User: The target is Arabidopsis thaliana PsbP domain-containing protein 7, chloroplastic.

Target sequence: AEEFSPLVEKFNRRLLLGVGSSSVLAIGANFGGTTSFILGLSPGIGRNLKLDVIYPIGGYSRCIDTVEGFEFIYPATWVGDQTLLYRAAEKSERENSLDLPPARNSRRKNVNEPVVAFGPPGSTGELNVSVIVSPVSPSFSIEAFGGPKEVGEAIVRTVTGSGQRADLKGTLLESSIRQDSERNLKYYELEFKVESPLFRRHNVAVCCAHSGRLYTLNAQAPESAWSEVKSEIYTTAKSFNIIS

Starting minibinder: MKTQKEQVAELQQANMDKLDEIDRTGKGSFEQDKQLIILFIAANLIYQDGFKVDMERYRDDWMKVINEN

Computed backbone of the complex, before any changes:
């Protein structure tokens, strides 16, 4: 029994890191959907898991990222982006090891890629949720000097190139501010569409600046799927919280 | 040919350069900070709009293990 305790702790830590940062690994971050195939589940269990993919059972999994300090829930049938999961696991392992140097690109000025992303399996991946964390000044805050509508319109106009991308049209559908008075945080929430001759996408985004980090969550769907997934997209976006 | 990812990286770099300038000089204003926050958010959303989740790697790796065993 005592010999198993250290091994169980090592195994649990590897599972947490292997599903992504400890948050992705721990809370049904699709360990059953993605990693269970690698862990050697029997064909009978695999058939049951495929039934879950075809018939979503309902419910949500939780992504908790203790390194960047956020959480949200997403449909339990969605799986994580594999490249991002490996990157998050590698970063977490380096930070927990005194024998390895820090990750080189944690302060790169060139690209802030998503730290996590999730989407339904067997799709093109266009239906998804992703989170980008950008380093900013600790004094940055999202304060409304106009209403959330003014800020949302400016964001959408900028996203669509301020009219210089003639085939791209952005439409702000909703914008609001959600407050977390306990942490004195404001979340800007916006819903918008981006349209072109080649695609139409519906986006629900949540933005918050805290402790030198700007968090941007975007949950999106192709417009053709929107009516079927909108409640999942809204639930996912509205569940975004800072936890540090 | 410049990809969308490369174009976004340029926007993000420009935003970081502006932030560094404000921090270094102390010349930021309330309106400049607001505009910079909008630019940061917009660059992120440009990346995220149309981002495609890569789910296929795990399935291919898993099938290789099964087929080899």
């Amino acid at each position: 029994a005592e010999e198993f305790s250290p091994l169980v702790e090592k195994f649990n830590r590897r599972l947490l890191l292997g599903v992504g940062s400890s948050s992705v690994l721990a809370i049904g971050a699709n360990f059953g959907g993605t990693t269970s195939f690698i862990l050697g589940l029997s064909p009978g269990i695999g058939r049951n898991l495929k039934l879950d993919v075809i018939y979503p059972i309902g419910g949500y999994s939780r992504c908790i990222d203790t390194v960047e300090g956020f959480e949200f829930i997403y449909p339990a049938t969605w799986v994580g982006d594999q490249t991002l999961l490996y990157r998050a696991a590698e970063k977490s392992e380096r930070e927990n090891s005194l024998d390895l140097p820090p990750a080189r690109n944690s302060r790169r000025k060139n690209v802030n890629e998503p730290v996590v992303a999730f989407g339904p399996p067997g799709s093109t991946g266009e239906l998804n949720v992703s989170v980008i964390v950008s380093p900013v000044s600790p004094s940055f805050s999202i304060e409304a000097f106009g209403g959330p509508k003014e800020v949302g319109e400016a964001i959408v106009r900028t996203v669509t190139g301020s009219g210089q991308r003639a085939d791209l049209k952005g439409t702000l559908l909703e914008s609001s501010i959600r407050q977390d008075s306990e942490r004195n945080l404001k979340y800007y929430e916006l819903e918008f569409k981006v349209e072109s001759p080649l695609f139409r996408r519906h986006n629900v985004a949540v933005c918050c600046a805290h402790s030198g980090r700007l968090y941007t969550l975007n949950a999106q769907a192709p417009e053709s799927a929107w009516s079927e997934v909108k409640s999942e997209i809204y639930t996912t976006a509205k569940s975004f919280n800072i936890i540090s | 040919m410049k990809t969308q990812k490369e174009q976004v990286a340029e926007l993000q770099q420009a935003n970081m350069d502006k932030l560094d300038e404000i921090d270094r000089t102390g010349k930021g204003s309330f309106e400049q900070d607001k505009q910079l926050i909008i630019l940061f958010i917009a660059a992120n959303l440009i990346y995220q709009d149309g981002f495609k989740v890569d789910m296929e790697r795990y399935r291919d790796d898993w099938m290789k293990v099964i087929n080899e065993n």

All structures and binding changes here come from a computational model that assesses predicted interfaces, not from measurements.

What does D33Q do to the binder?

Model: D33Q is predicted to improve binding greatly. In helix 2, D33 only grazes target F140, whereas Q33 packs against target F145. A longer, neutral side chain plausibly suits this aromatic patch, though the pose also shifts. This design becomes the template, the best so far and the base for further substitutions.

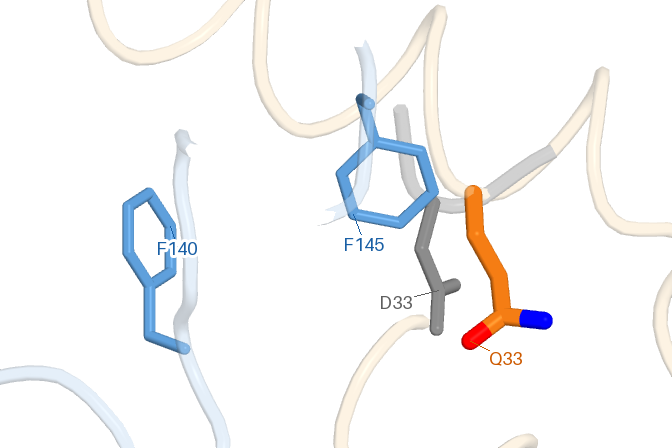
D33Q beside target F140 and F145, with the old side chain gray, the new one orange and target residues blue. Each close-up shows one of several predicted models, with close polar atoms joined by dashes; a bond that most other predictions lack is treated as absent in the text.

User: What about M16W in helix 1?

Model: With M16W, the design is predicted to bind far worse. M16 rests against target V136 and F140; W16 keeps V136 but trades F140 for P135 and S137. The rigid ring may not fit where flexible methionine does. The template keeps M16.

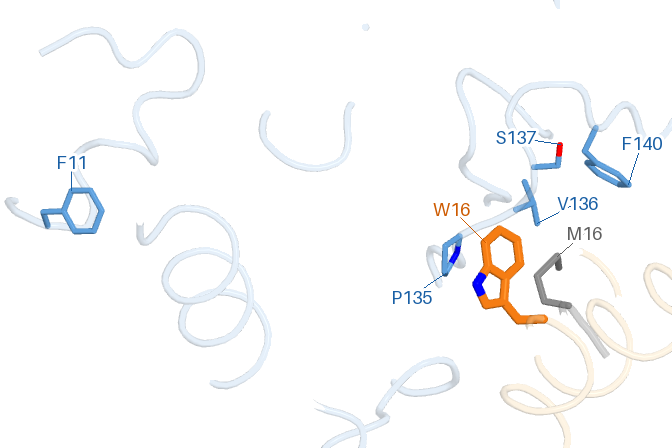
M16W with target P135, V136, S137 and F140.

User: How do M16I, N44A, Q48M and K52P fare together?

Model: They are predicted to impair binding severely. In helix 2, A44 and M48 retain packing but give up hydrogen bonds to target S130, S134 and T216. The pose shifts, I16 moves to target R107 and P135, and loop residue P52 meets target F199 in place of a backbone bond to R165. No single substitution can be blamed, and none is kept.

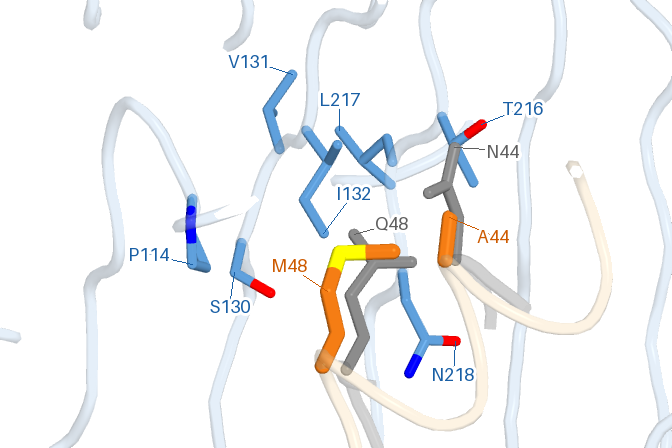
Q48M and N44A with target S130, I132, T216 and N218.

User: And D20M?

Model: D20M is predicted to impair binding, though with some doubt. Either side chain at this helix 1 position merely brushes target S137, so the contacts offer no clear explanation. D20 stays.

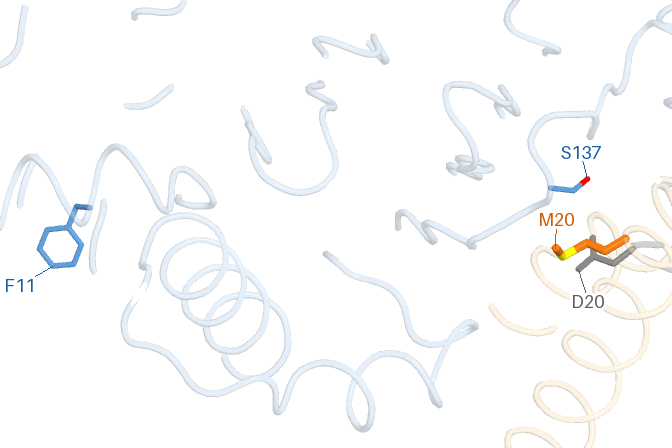
D20M with target F11 and S137.

User: What happens with E6Y, V8L, Q13M and G50N?

Model: This design is predicted to bind worse. In helix 1, Y6 and M13 find new contacts with target R94 and R108, while L8, like valine, hardly reaches target N112. In the loop, N50 loses glycine's faint contact with target R201. The individual effects cannot be separated, and the template stands.

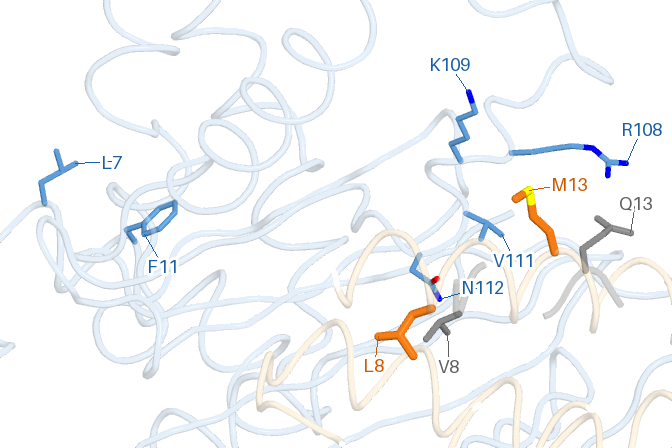
Q13M and V8L with target R108, K109, V111 and N112.

User: What does M16I do alone?

Model: M16I is predicted to impair binding. The side chain leaves target V136 and F140 for V111. Tryptophan also loses F140, which suggests that methionine's reach toward that ring is useful in this template. M16 stays.

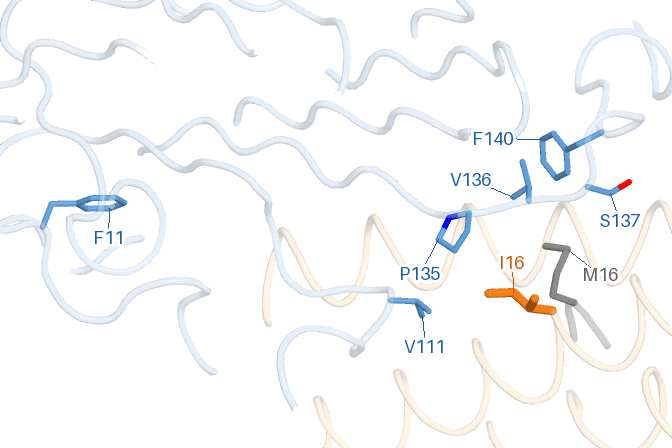
M16I with target V111, P135, V136 and F140.

User: And L45K in helix 2?

Model: The L45K design is predicted to bind far worse. L45 nestles among target V159, F192, T216 and N218, where burying a charge is probably costly. The lysine variant cannot be placed reliably, so its contacts are unknown. The template retains leucine.

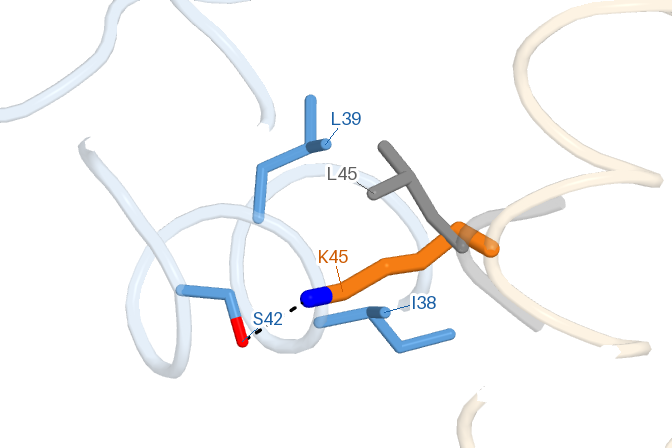
L45K, with the old binder laid onto the new pose and target I38, L39 and S42 drawn.

User: What about combining M16I, L39N, F40L and D49S?

Model: Together they are predicted to improve binding. In helix 2, S49 exchanges aspartate's salt bridge with target R201 for a backbone hydrogen bond to it, and also bonds to target N203, N218 and Q220. N39 eases away from target T158, L40 loosens against target S134, V136 and L214, and I16 lies on target V111 and P135.

A small hydroxyl may suit that cluster of amides, but the pose shifts and the credit belongs to the group, which includes a substitution that is unfavorable alone. All four enter the template.

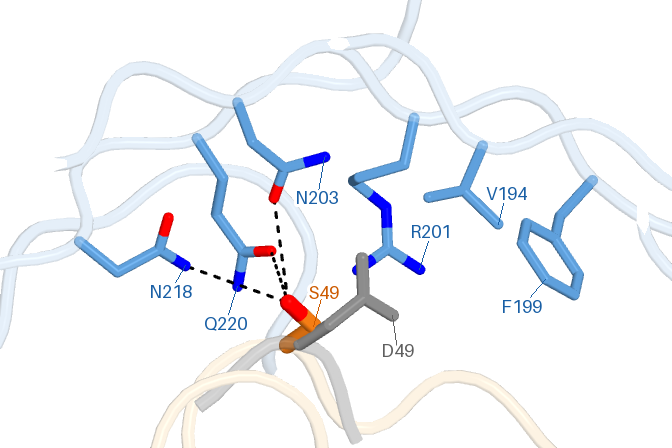
D49S with target R201, N203, N218 and Q220.

User: How does N44S compare with this template?

Model: It is predicted to bind worse. N44 hydrogen-bonds to target N112, S134 and T216. Serine preserves the packing against target I132 and T216 but loses those bonds, probably because it is too short. N44 stays.

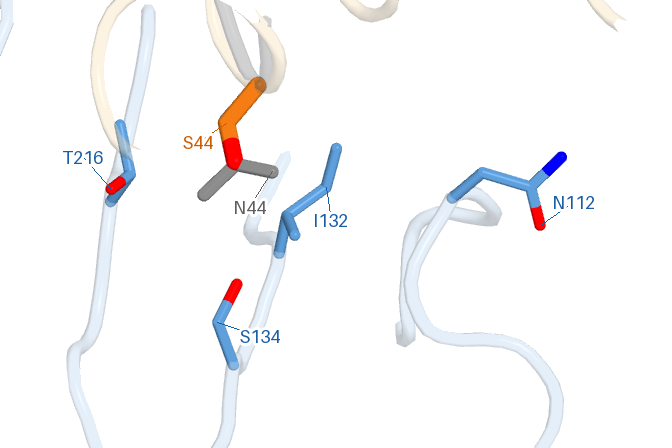
N44S with target N112, I132, S134 and T216.

User: What about Q48M by itself?

Model: Predicted binding is about the same with Q48M. Glutamine hydrogen-bonds to target S130 and the T216 backbone, while methionine packs along those residues and V131, still touching I132 and N218. The added packing may offset the lost bonds. The template keeps Q48.

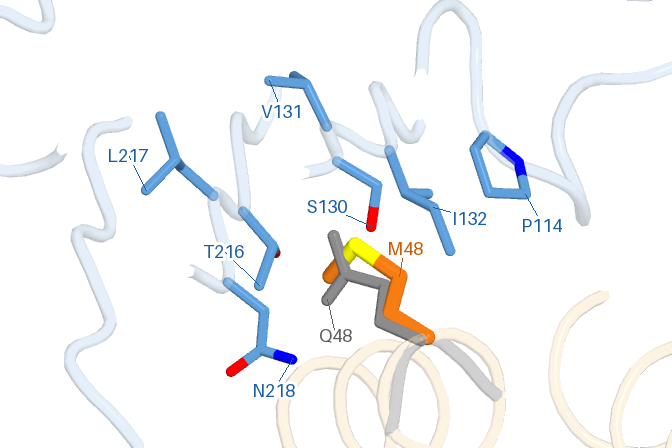
Q48M with target S130, V131, I132, T216 and N218.

User: And R57E in helix 3?

Model: R57E leaves predicted binding essentially unchanged. R57 sits near the like charge of target R165, whereas E57 hydrogen-bonds to target S162 and the G163 backbone. That looks favorable, but polar contacts on a loop may gain little over contacts with water. It is not carried forward.

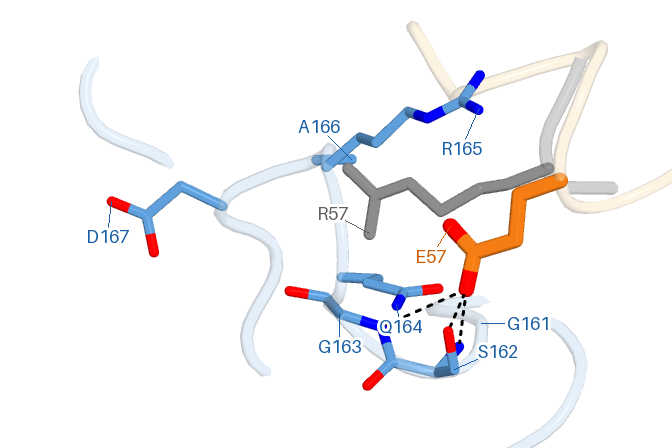
R57E with target S162, G163 and R165.

User: What does D61L do?

Model: The D61L design is predicted to bind about as well as the template. In helix 3, D61 has no lasting target contact, and leucine only skims target G161 and S162, probably too lightly to matter. D61 remains.

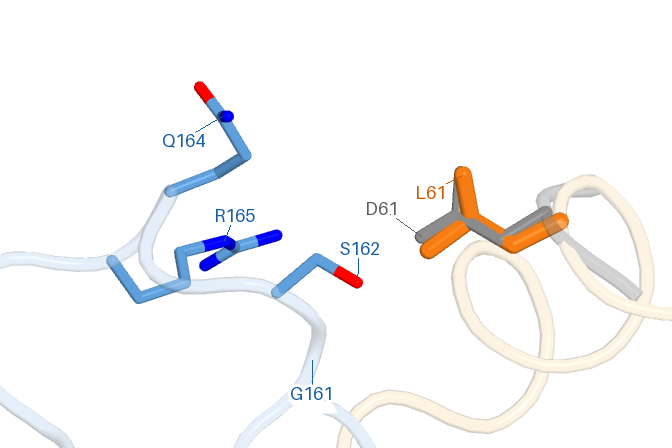
D61L with target G161, S162, Q164 and R165.

User: How about N44Q?

Model: N44Q is predicted to impair binding greatly. Glutamine still packs against target I132 and bonds to S134 and T216, but loses the bond to target N112. Serine loses more bonds at a smaller cost, so the extra length may be the problem, perhaps disturbing how helix 2 sits. Asparagine is retained.

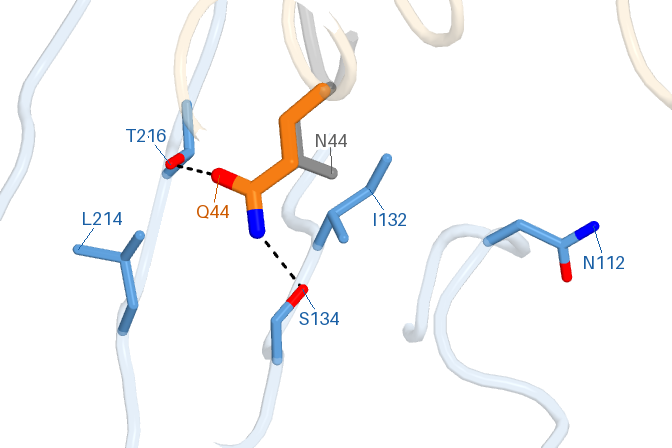
N44Q with target N112, I132, S134 and T216.

User: And L40Y?

Model: With L40Y, the design is predicted to bind worse. Leucine lightly touches target S134, P135, V136 and L214; tyrosine presses against them and hydrogen-bonds to the P135 backbone. However, binder I41 loses target C207, and binder K34 loses its bond to the target F145 backbone. The ring may gain contacts at its neighbors' expense, and L40 stays.

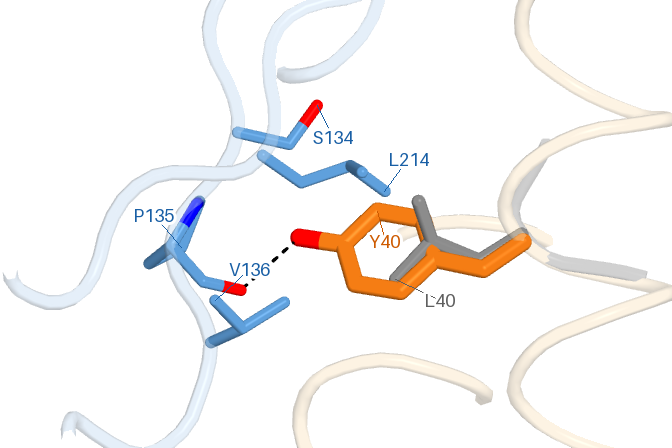
L40Y with target S134, P135, V136 and L214.

User: What happens with W62M in helix 3?

Model: W62M is predicted to improve binding. Both side chains scarcely reach target T158, so the effect seems indirect. Binder I38 gains target V151 and binder F51 gains target F192, although other contacts disappear, including the bond from binder S49 to target N203. A smaller side chain may let the helices settle differently. M62 joins the template.

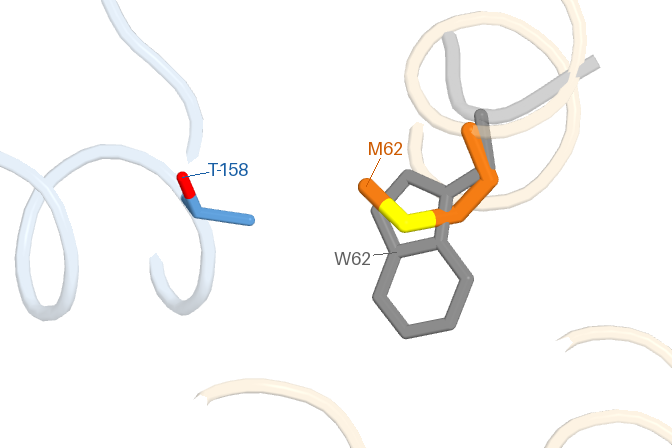
W62M with target T158.

User: What about N44A, Q48M, K52P and R57E together?

Model: This design is predicted to bind slightly worse. A44 and M48 give up side-chain hydrogen bonds, and E57 trades a salt bridge with target D167 and bonds to the T158 and V159 backbones for bonds to target S162. Closer packing by M48, and by P52 against target L168 and F199, may partly compensate. The template is unchanged.

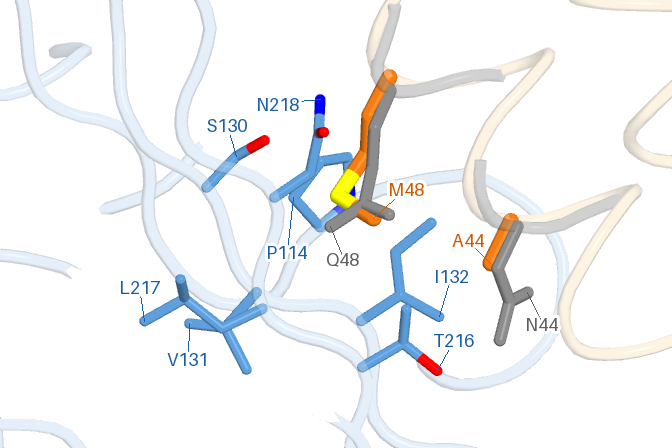
Q48M and N44A with target P114, S130, I132 and T216.

User: And I38M in helix 2?

Model: I38M makes little difference to predicted binding. Both residues lie against target V151, A154 and I155, suggesting that this hydrophobic helix face accepts either shape. I38 stays.

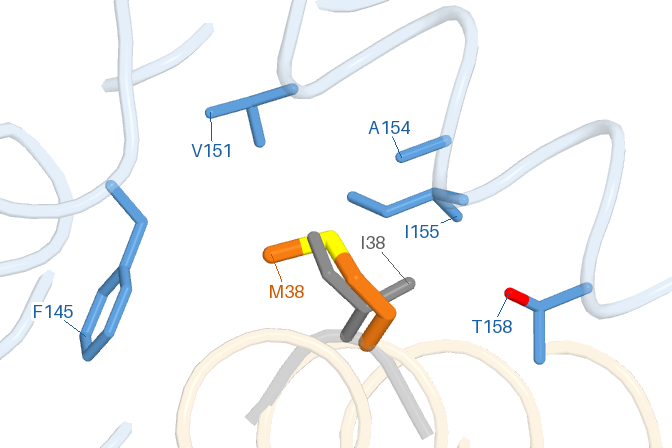
I38M with target V151, A154 and I155.

User: What does R57E alone do on the current template?

Model: It is predicted to leave binding about the same. Glutamate loses arginine's salt bridge with target D167 and its bonds to the target backbone, resting against target G161 and Q164. With either charge tolerated in both templates, this position seems to contribute little. R57 is kept.

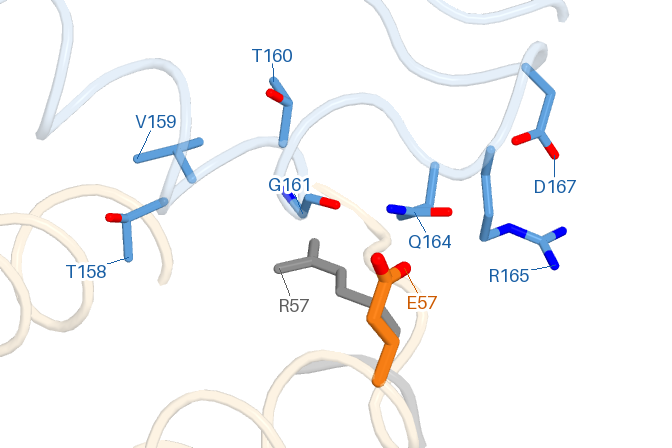
R57E with target G161, Q164, R165 and D167.

User: Which design is best overall, and what does this target want from a binder?

Model: The best carries M16I, D33Q, L39N, F40L, D49S and W62M. It is predicted to bind far better than the start, with a confidently modelled interface.

Its sequence is: MKTQKEQVAELQQANIDKLDEIDRTGKGSFEQQKQLIINLIAANLIYQSGFKVDMERYRDDMMKVINEN

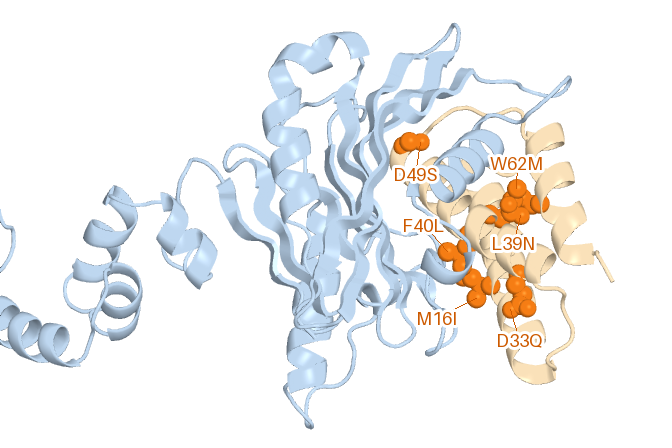
The whole final complex, with the target pale blue, the binder pale orange and side chains that differ from the start as orange spheres.

The predictions favor an interface carried by binder helix 2. Its hydrophobic face places I37 against target F140 and F145, I38 and I41 around target I155, and L45 against target F192, with binder F51 extending the patch from the loop. Neutral glutamine is preferred to aspartate at binder position 33, beside target F145.

Along the target's strands, binder position 44 favors asparagine, whose amide appears to have a suitable length, while 48 accepts glutamine or methionine. Binder I16, N39, L40 and S49 are supported only as a group. Methionine is preferred to tryptophan at binder position 62 despite little direct contact, and positions 38, 57 and 61 tolerate the alternatives tried.

In the binder, the predictions argue against lysine at 45, serine or glutamine at 44, tryptophan at 16 and tyrosine at 40, even where a larger side chain touches more of the target.